# Replacements in a nanobody against a DNA-binding protein

The target is a DNA-binding protein, or possibly one domain of it: MSVSREMSEMEIRVLNMIMNCATFDLPIQASEIRIETGLSKRKLEEVIESLRVNFGHPIVAKKMKPNGYYLPRSEEERQAGLAPYRRQILTEQKNLAAVMNVDLEKYWGNSA

The starting binder is a nanobody (VHH) of 119 residues: QVQLVESGGGVVQPGRSLRLSCAASGFTPSIDMIGWYRQAPGKQRELVAYILTKSGRKRYADSVKGRFTISRDNSKNTMYLQMNSLKPEDTAVYYCARFDWVSIGGNYWGQGTQVTVSS

Computed backbone of the complex, before any changes:
């Protein structure tokens, strides 16, 4: 049985920045969060993942202008922000399948 | 105990200017953001402008960019919103706010000041 843990100070800071400074129409950019927190790009991504996976905060990275992070306040906002991410996942699945389906012996011929 | 007091609201004609002030009192060991929000009748409260206190970075809603300027005077623990080229759609109750990122209970709001833009 896993034991839930408290959010770290940094997780709290990042969550509160997104909650209080961002909307769907005016999301907060990763660069702004990084300046305020001192986090590297990788560490910010780790914090965002933890907020989503460990603590259930539905933070969306909006990929269309204006881009940045926000918390959706409706199903419409959630779906609108996630649409590019869904398309990216589908594209990656298609590319992976295409690579996996190649017969390497046939591709390179019957050498050796 | 933190108290925020807004002032400077009023009734003005379109195209005119107003300057809102928000004086803070009380002890606040950590304030991460200060900002202005507004709420028009029948609408949700919306963010207008903010300052991130560590970096000094300022952000504005698209609807006010180029017309409004947020500023602060740390020696007076006061923030300001200069509102130029006012439009009827700027009519709202304006609230100042201060936020402490470390706790959820670190949200401090003023009582609001009415701004009415009408001819």
């Amino acid at each position: 049985m896993s034991v839930s843990r408290e959010m770290s100070e940094m997780e709290i800071r990042v969550l509160n920045m997104i909650m209080n400074c961002a909307t769907f129409d005016l999301p907060i950019q990763a660069s702004e969060i990084r300046i305020e927190t001192g986090l590297s790009k990788r560490k910010l991504e780790e914090v965002i993942e933890s907020l989503r996976v460990n603590f259930g905060h539905p933070i969306v990275a909006k990929k269309m202008k204006p881009n940045g992070y926000y918390l959706p306040r409706s199903e419409e906002e959630r779906q609108a922000g996630l649409a590019p991410y869904r398309r990216q996942i589908l594209t990656e699945q298609k590319n992976l399948a295409a690579v996996m389906n190649v017969d390497l012996e046939k591709y390179w011929g019957n050498s050796a | 105990q933190v108290q925020l007091v807004e002032s400077g609201g009023g009734v003005v004609q379109p195209g005119r200017s107003l300057r809102l002030s928000c004086a803070a009192s009380g002890f606040t060991p950590s304030i991460d953001m200060i900002g202005w929000y507004r709420q028009a009748p029948g609408k949700q409260r919306e963010l207008v402008a903010y300052i991130l206190t560590k970096s000094g970075r300022k952000r504005y809603a698209d609807s006010v960019k180029g017309r409004f300027t947020i500023s602060r005077d740390n020696s007076k623990n006061t923030m300001y919103l200069q509102m130029n080229s006012l439009k009827p759609e700027d009519t709202a109750v304006y609230y100042c706010a201060r936020f402490d990122w470390v706790s959820i209970g670190g949200n401090y709001w003023g009582q609001g000041t009415q701004v009415t833009v009408s001819s």

The site of interest on the target includes the helical residues E9, I12, R13, N16, M17, N20, C21, E32, I35 and E36, along with the loop residues M7, D25, L26, P27, I28 and R73. It mixes hydrophobic side chains with polar and charged ones, several of them acidic.

Numbering runs sequentially along each chain and follows no antibody scheme; CDR1, CDR2 and CDR3 are the nanobody's variable loops. All structures and outcomes here are computed, and none has been confirmed by experiment. Each round alters the running best and is compared with it. At first that is the starting nanobody, which has no reliably predicted position on the target.

## Round 1: R57→I

Replacing R57 in CDR2 with isoleucine is predicted to leave the stability of the complex about the same. A long, positively charged side chain becomes a compact hydrophobic one. Neither version is placed reliably on the target, so there are no trustworthy contacts to compare, and the starting design remains the running best.

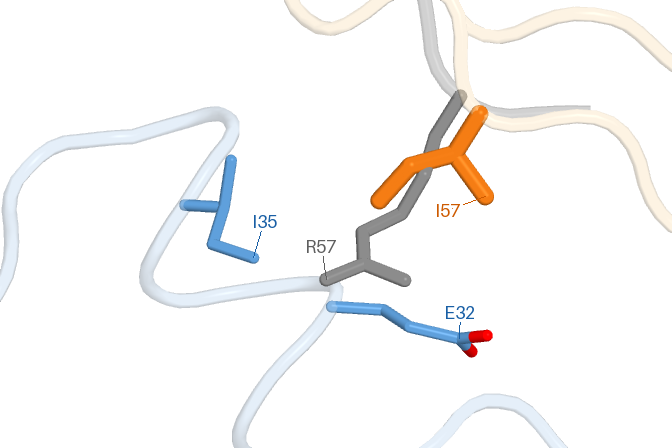
R57→I is shown with the old side chain in gray, the new one in orange, and target E32 and I35 in blue. Here and below, any dashes link polar atoms that lie close in one sampled model; some don't hold up in repeat predictions, and the text doesn't count them.

## Round 2: L52→K

Lysine in place of L52, also in CDR2, is predicted to destabilize the complex. One possible reason is that this position needs a nonpolar side chain, since a charge is costly to remove from water. With both poses uncertain, that is an inference from chemistry alone. L52 stays.

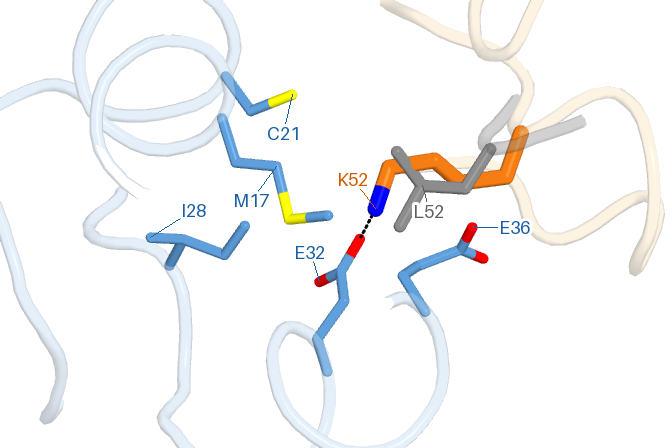
L52→K is shown with target M17, C21, I28, E32 and E36.

## Round 3: I104→L

In CDR3, I104→L makes no appreciable difference to predicted stability. The two side chains are hydrophobic isomers that differ only in where they branch. This modest change leaves the pose unresolved and is not kept.

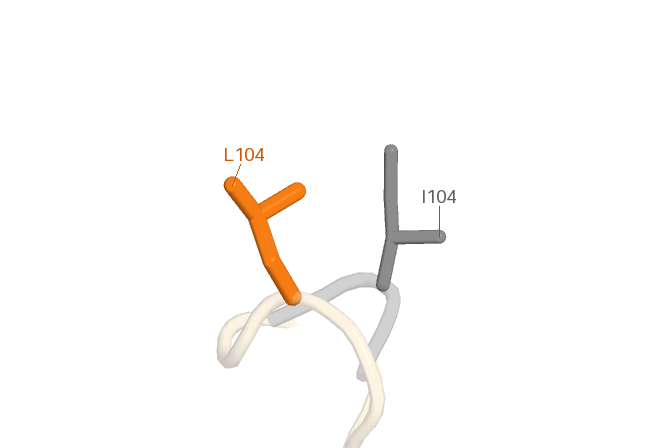
For I104→L, the old binder is laid onto the new pose, with no target residue close enough to draw.

## Round 4: V102→M

The complex is predicted to be about as stable with V102→M as without it. Methionine gives this CDR3 position more reach and flexibility while keeping it nonpolar, but no dependable interface emerges. The running best keeps valine.

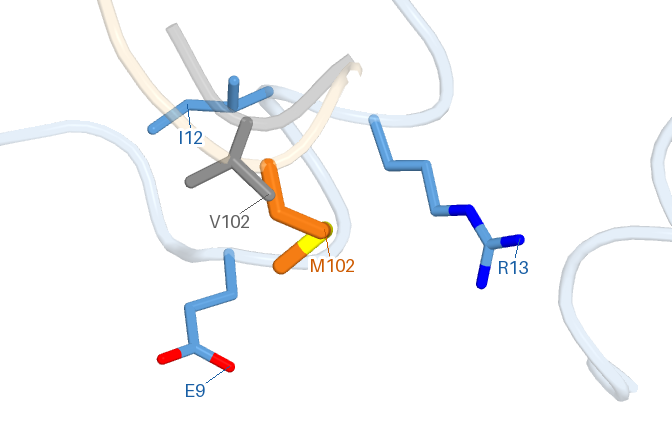
V102→M appears with target E9, I12 and R13.

## Round 5: S103→I

S103→I is predicted neither to stabilize nor to destabilize the complex. CDR3 trades a small hydroxyl-bearing side chain for a branched hydrocarbon. The nanobody's placement remains too uncertain to interpret, and the replacement is set aside.

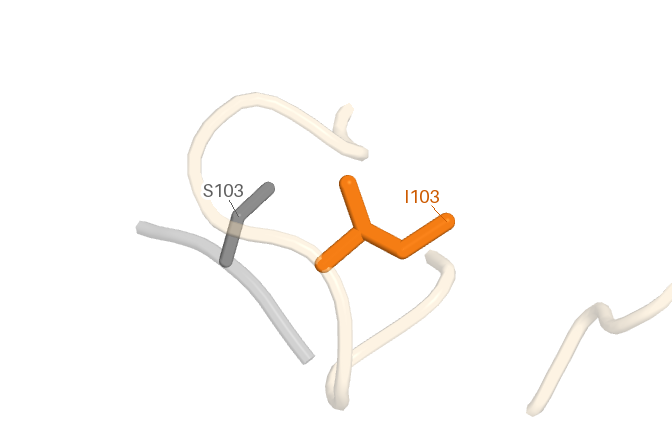
S103→I is shown with no target residue near enough to draw.

## Round 6: L52→R and R59→V

Together, the CDR2 replacements L52→R and R59→V are predicted to destabilize the complex. A positive charge arrives at position 52 while another leaves position 59. The outcome resembles that of lysine at 52, but losing R59 could matter too, and no reliable contacts distinguish the two effects. Both are dropped.

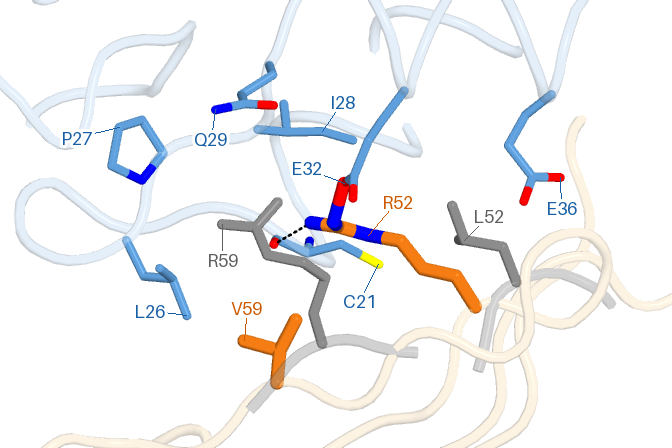
L52→R and R59→V are shown with target C21, L26, P27, I28, Q29, E32 and E36.

## Round 7: Y50→F and S55→R

Pairing Y50→F with S55→R leaves predicted stability essentially unchanged. CDR2 loses the hydroxyl of an aromatic ring and gains a long, basic side chain. The pose is still undefined, and opposing effects could be hidden within the pair. Neither is carried forward.

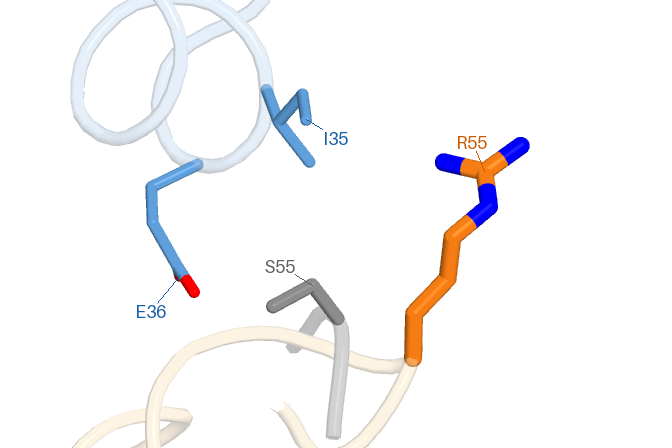
S55→R appears with target I35 and E36.

## Round 8: T53→Q

With T53→Q in CDR2, the predicted stability of the complex holds level. Glutamine can form hydrogen bonds farther from the backbone than threonine can, but the extra reach brings no settled placement on the target. T53 is retained.

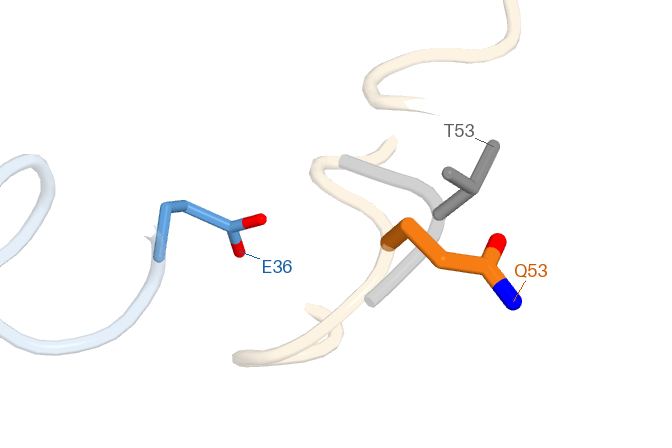
T53→Q is shown with target E36.

## Round 9: R57→F

Phenylalanine in place of R57 has no clear predicted effect on the complex. Like isoleucine in round 1, it exchanges charge for hydrophobic surface without resolving how the nanobody sits. The running best is unchanged.

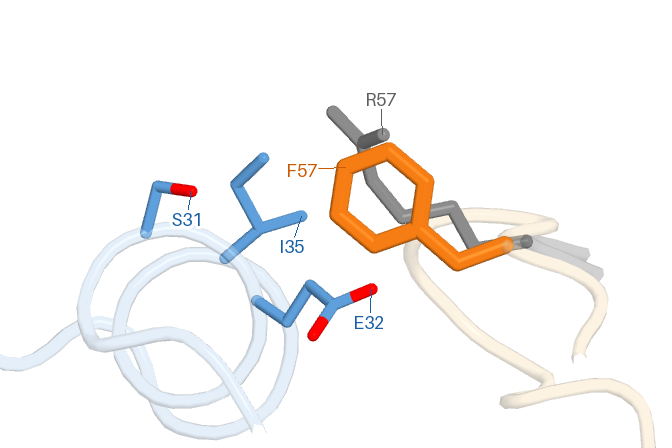
R57→F is drawn with target S31, E32 and I35.

## Round 10: I104→Y

I104→Y is predicted to be roughly neutral for the complex. Tyrosine adds a ring and a hydroxyl to CDR3, a bigger departure than leucine, yet the pose again remains doubtful. Isoleucine stays.

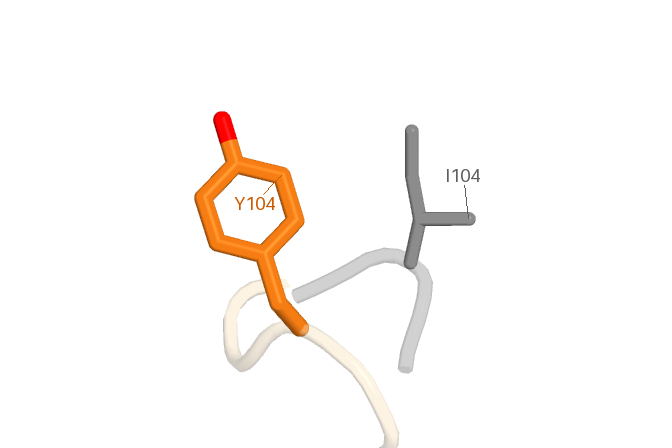
For I104→Y, the old binder is superimposed on the new pose, with no target residue close enough to show.

## Round 11: L52→D

Aspartate at binder position 52 is predicted to destabilize the complex and is discarded. There are no dependable contacts to explain this, but designs with either sign of charge here have now fared worse than the one with leucine. That suggests charge itself is unwelcome at this position.

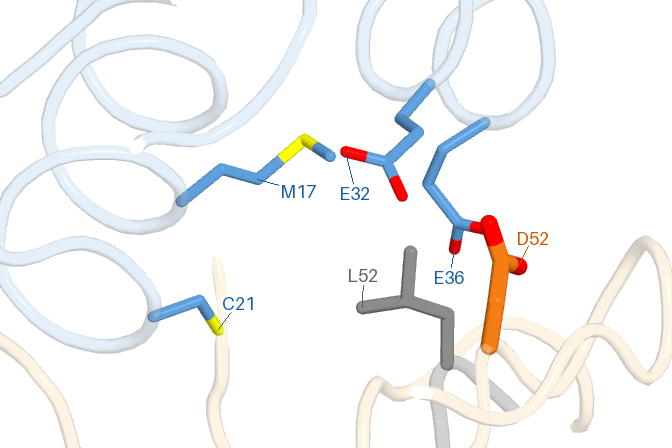
L52→D is shown with target M17, C21, E32 and E36.

## Round 12: W101→T and V102→F

Predicted stability hardly moves when W101→T and V102→F are made together. The pair effectively shifts aromatic bulk one step along CDR3, and it is not kept. This says little about the value of W101, because a design without a defined interface may have little to lose.

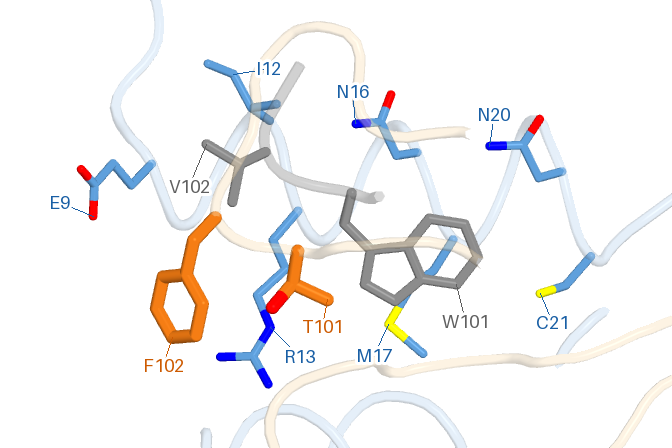
W101→T and V102→F appear with target E9, I12, R13, N16, M17, N20 and C21.

## Round 13: K54→P and S55→G

The combination of K54→P and S55→G is predicted to destabilize the complex. Proline restricts the backbone and glycine loosens it, so the pair may alter the shape of CDR2, besides removing a charge and a hydroxyl. The uncertain poses cannot confirm this, and the starting design is still the running best.

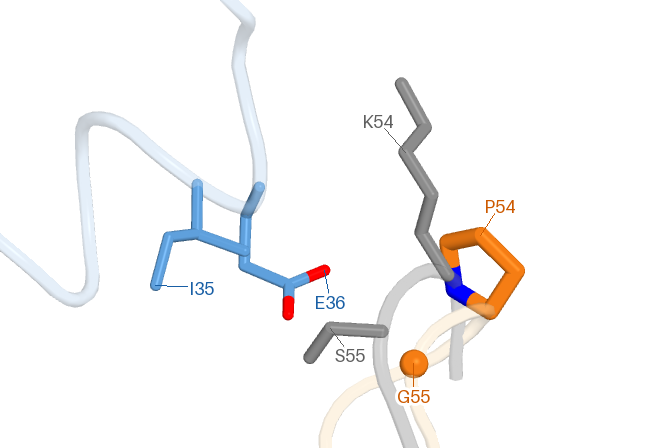
K54→P and S55→G are shown with target I35 and E36.

## Round 14: L52→M

L52→M is predicted to stabilize the complex, and this design becomes the running best. The nanobody now takes up a credible pose, with M52 resting against target C21 and E36.

Methionine is uncharged like leucine, but longer, unbranched and more flexible. It plausibly fits against the cysteine and the carbon stem of the glutamate in a way that leucine cannot, while avoiding the cost of burying lysine, arginine or aspartate. An acidic neighbor such as target E36 does not necessarily call for a basic partner.

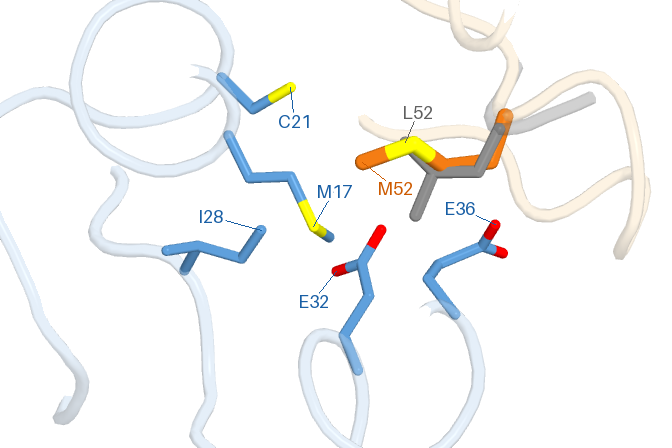
L52→M is shown with target M17, C21, I28, E32 and E36.

## Round 15: W101→F

On the design carrying M52, W101→F leaves the complex about equally stable in the prediction. The CDR3 tryptophan lies against target R13, N16, M17, N20 and C21, and its backbone forms a hydrogen bond to N16. The smaller phenylalanine preserves all of this except the contact with N20. Elsewhere, binder R59 loses its salt bridge to target E32.

A single ring seems able to do most of the work here, but it brings no net gain, so the running best keeps W101.

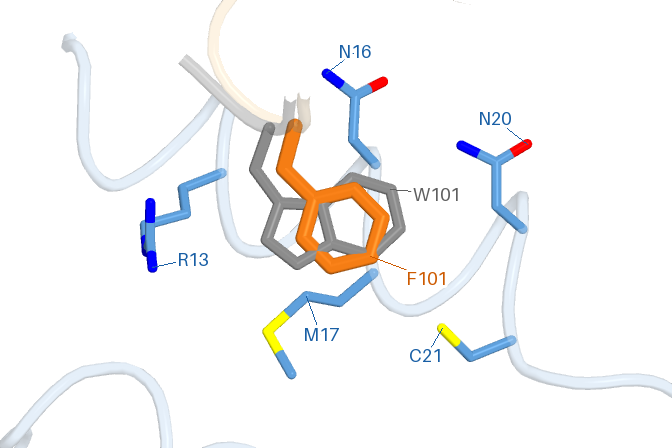
W101→F is drawn with target R13, N16, M17, N20 and C21.

## Round 16: V102→S and S103→I

Making V102→S and S103→I together is predicted to stabilize the complex, and both join M52 in the running best. V102 sits against target E9, whereas the new serine only grazes E9, I12 and R13. At binder position 103, serine's faint contact with target N16 gives way to a hydrogen bond from the isoleucine backbone.

Because that bond uses the main chain, the benefit may come from how CDR3 is positioned; isoleucine, branched close to the backbone, limits the shapes a loop can take. Serine may also suit the charged surroundings of position 102. Neither replacement can take the credit alone: S103→I was neutral in round 5, but that design lacked M52 and a defined pose.

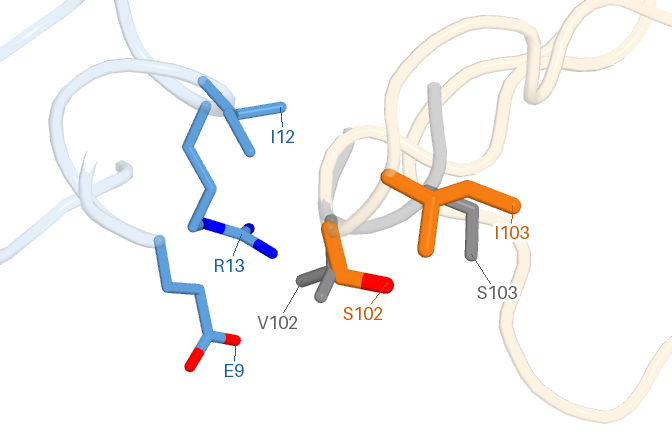
V102→S and S103→I are shown with target E9, I12 and R13.

## Round 17: M33→N and I103→W

M33→N in CDR1, combined with I103→W in CDR3, is predicted to destabilize the complex greatly. Methionine at 33 contacts target N20 and C21, while the shorter, polar asparagine reaches only C21. W103 loses the backbone hydrogen bond to target N16 and finds no consistent partner.

The changes spread further. Binder W101 also loses its backbone bond to N16, and I104 parts from target M7. In CDR2, M52 gains contact with target I28, and K54 gains packing and a backbone hydrogen bond with target E36. The nanobody may be shifting toward its CDR2 side at the expense of CDR3. Either replacement could be responsible, and both are rejected.

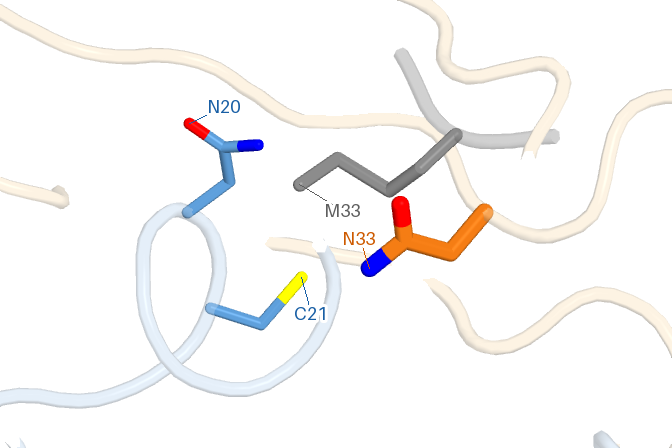
M33→N appears with target N20 and C21.

## Round 18: W101→F

Made alongside M52, S102 and I103, W101→F is predicted to stabilize the complex and enters the running best. Phenylalanine keeps tryptophan's packing against target R13, N16, M17 and C21, as well as the backbone hydrogen bond to N16. It adds a hydrogen bond between its own backbone and that of target R13.

The same replacement was neutral in round 15. This time, tryptophan has no packing against target N20 to give up, and the salt bridge of binder R59 survives. With its new neighbors, the smaller ring may let the main chain settle closer to the target helix.

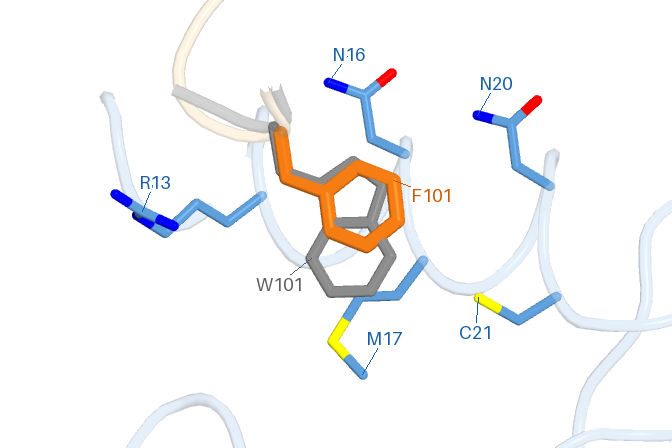
W101→F is shown with target R13, N16, M17, N20 and C21.

## Round 19: R57→I

On this running best, R57→I produces no appreciable change in predicted stability. Arginine leans on target I35, and isoleucine touches both I35 and E32. The contact with I35 probably relies on hydrocarbon, which either side chain supplies, and the added contact brings no evident benefit. R57 stays.

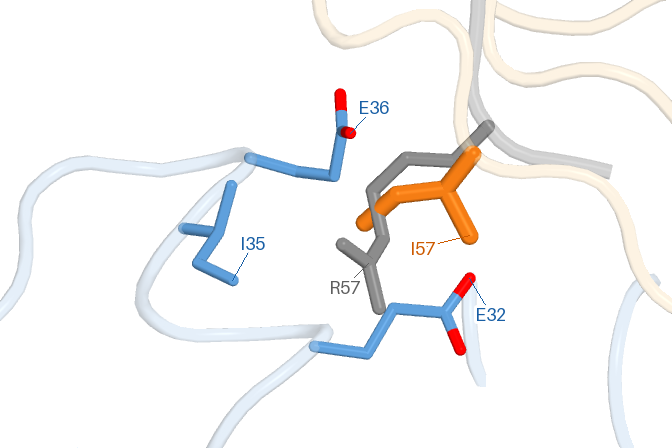
R57→I is drawn with target E32, I35 and E36.

## The design with L52→M, W101→F, V102→S and S103→I

The best design overall comes from round 18: QVQLVESGGGVVQPGRSLRLSCAASGFTPSIDMIGWYRQAPGKQRELVAYIMTKSGRKRYADSVKGRFTISRDNSKNTMYLQMNSLKPEDTAVYYCARFDFSIIGGNYWGQGTQVTVSS

Its four replacements together are predicted to stabilize the complex greatly relative to the start, although the modelled interface is only moderately certain.

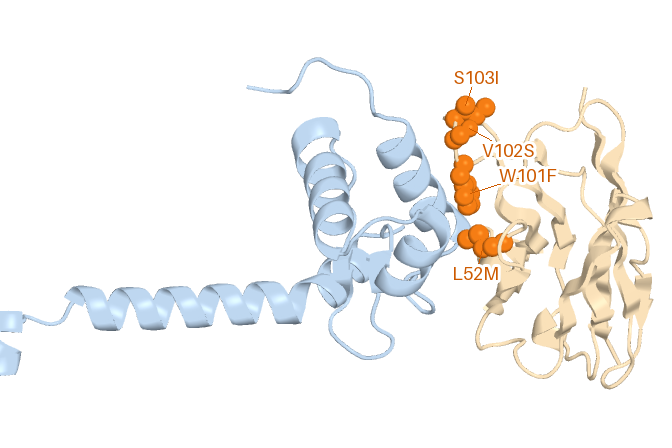
The whole final complex is shown with the target in pale blue, the binder in pale orange, and side chains that differ from the start as orange spheres.

## What this target wants from a binder

The predictions favor uncharged, largely hydrophobic packing around target C21, supplied by binder M33, L47, Y50, M52 and F101. The clearest preference is at position 52, where flexible methionine does better than leucine. Next to this cluster, target N20 meets binder M33 and F99, and its backbone accepts a hydrogen bond from framework Y37.

Along the helix bearing target R13 and N16, the predictions favor a CDR3 that offers both a ring and backbone hydrogen bonds. Phenylalanine at 101 outdoes tryptophan when accompanied by small, polar S102 and branched I103. In the final model, binder S102 rests against target E9, hydrophobic I104 covers target M7 and I12, and D32 in CDR1 forms a salt bridge with target R13.

Polar CDR2 side chains meet the acidic part of the site. Binder Y50 and S55 form hydrogen bonds to target E32 and E36, respectively. Binder R59 pairs with E32 and also bonds to the target backbone at C21, L26 and P27. These roles rest on modelled contacts, as none of the three is replaced alone. Binder position 57 appears more tolerant, accepting arginine or isoleucine.

The predictions disfavor charge of either sign at binder position 52, the pairing of P54 with G55, and especially N33 combined with W103, which costs CDR3 its backbone bonds to target N16.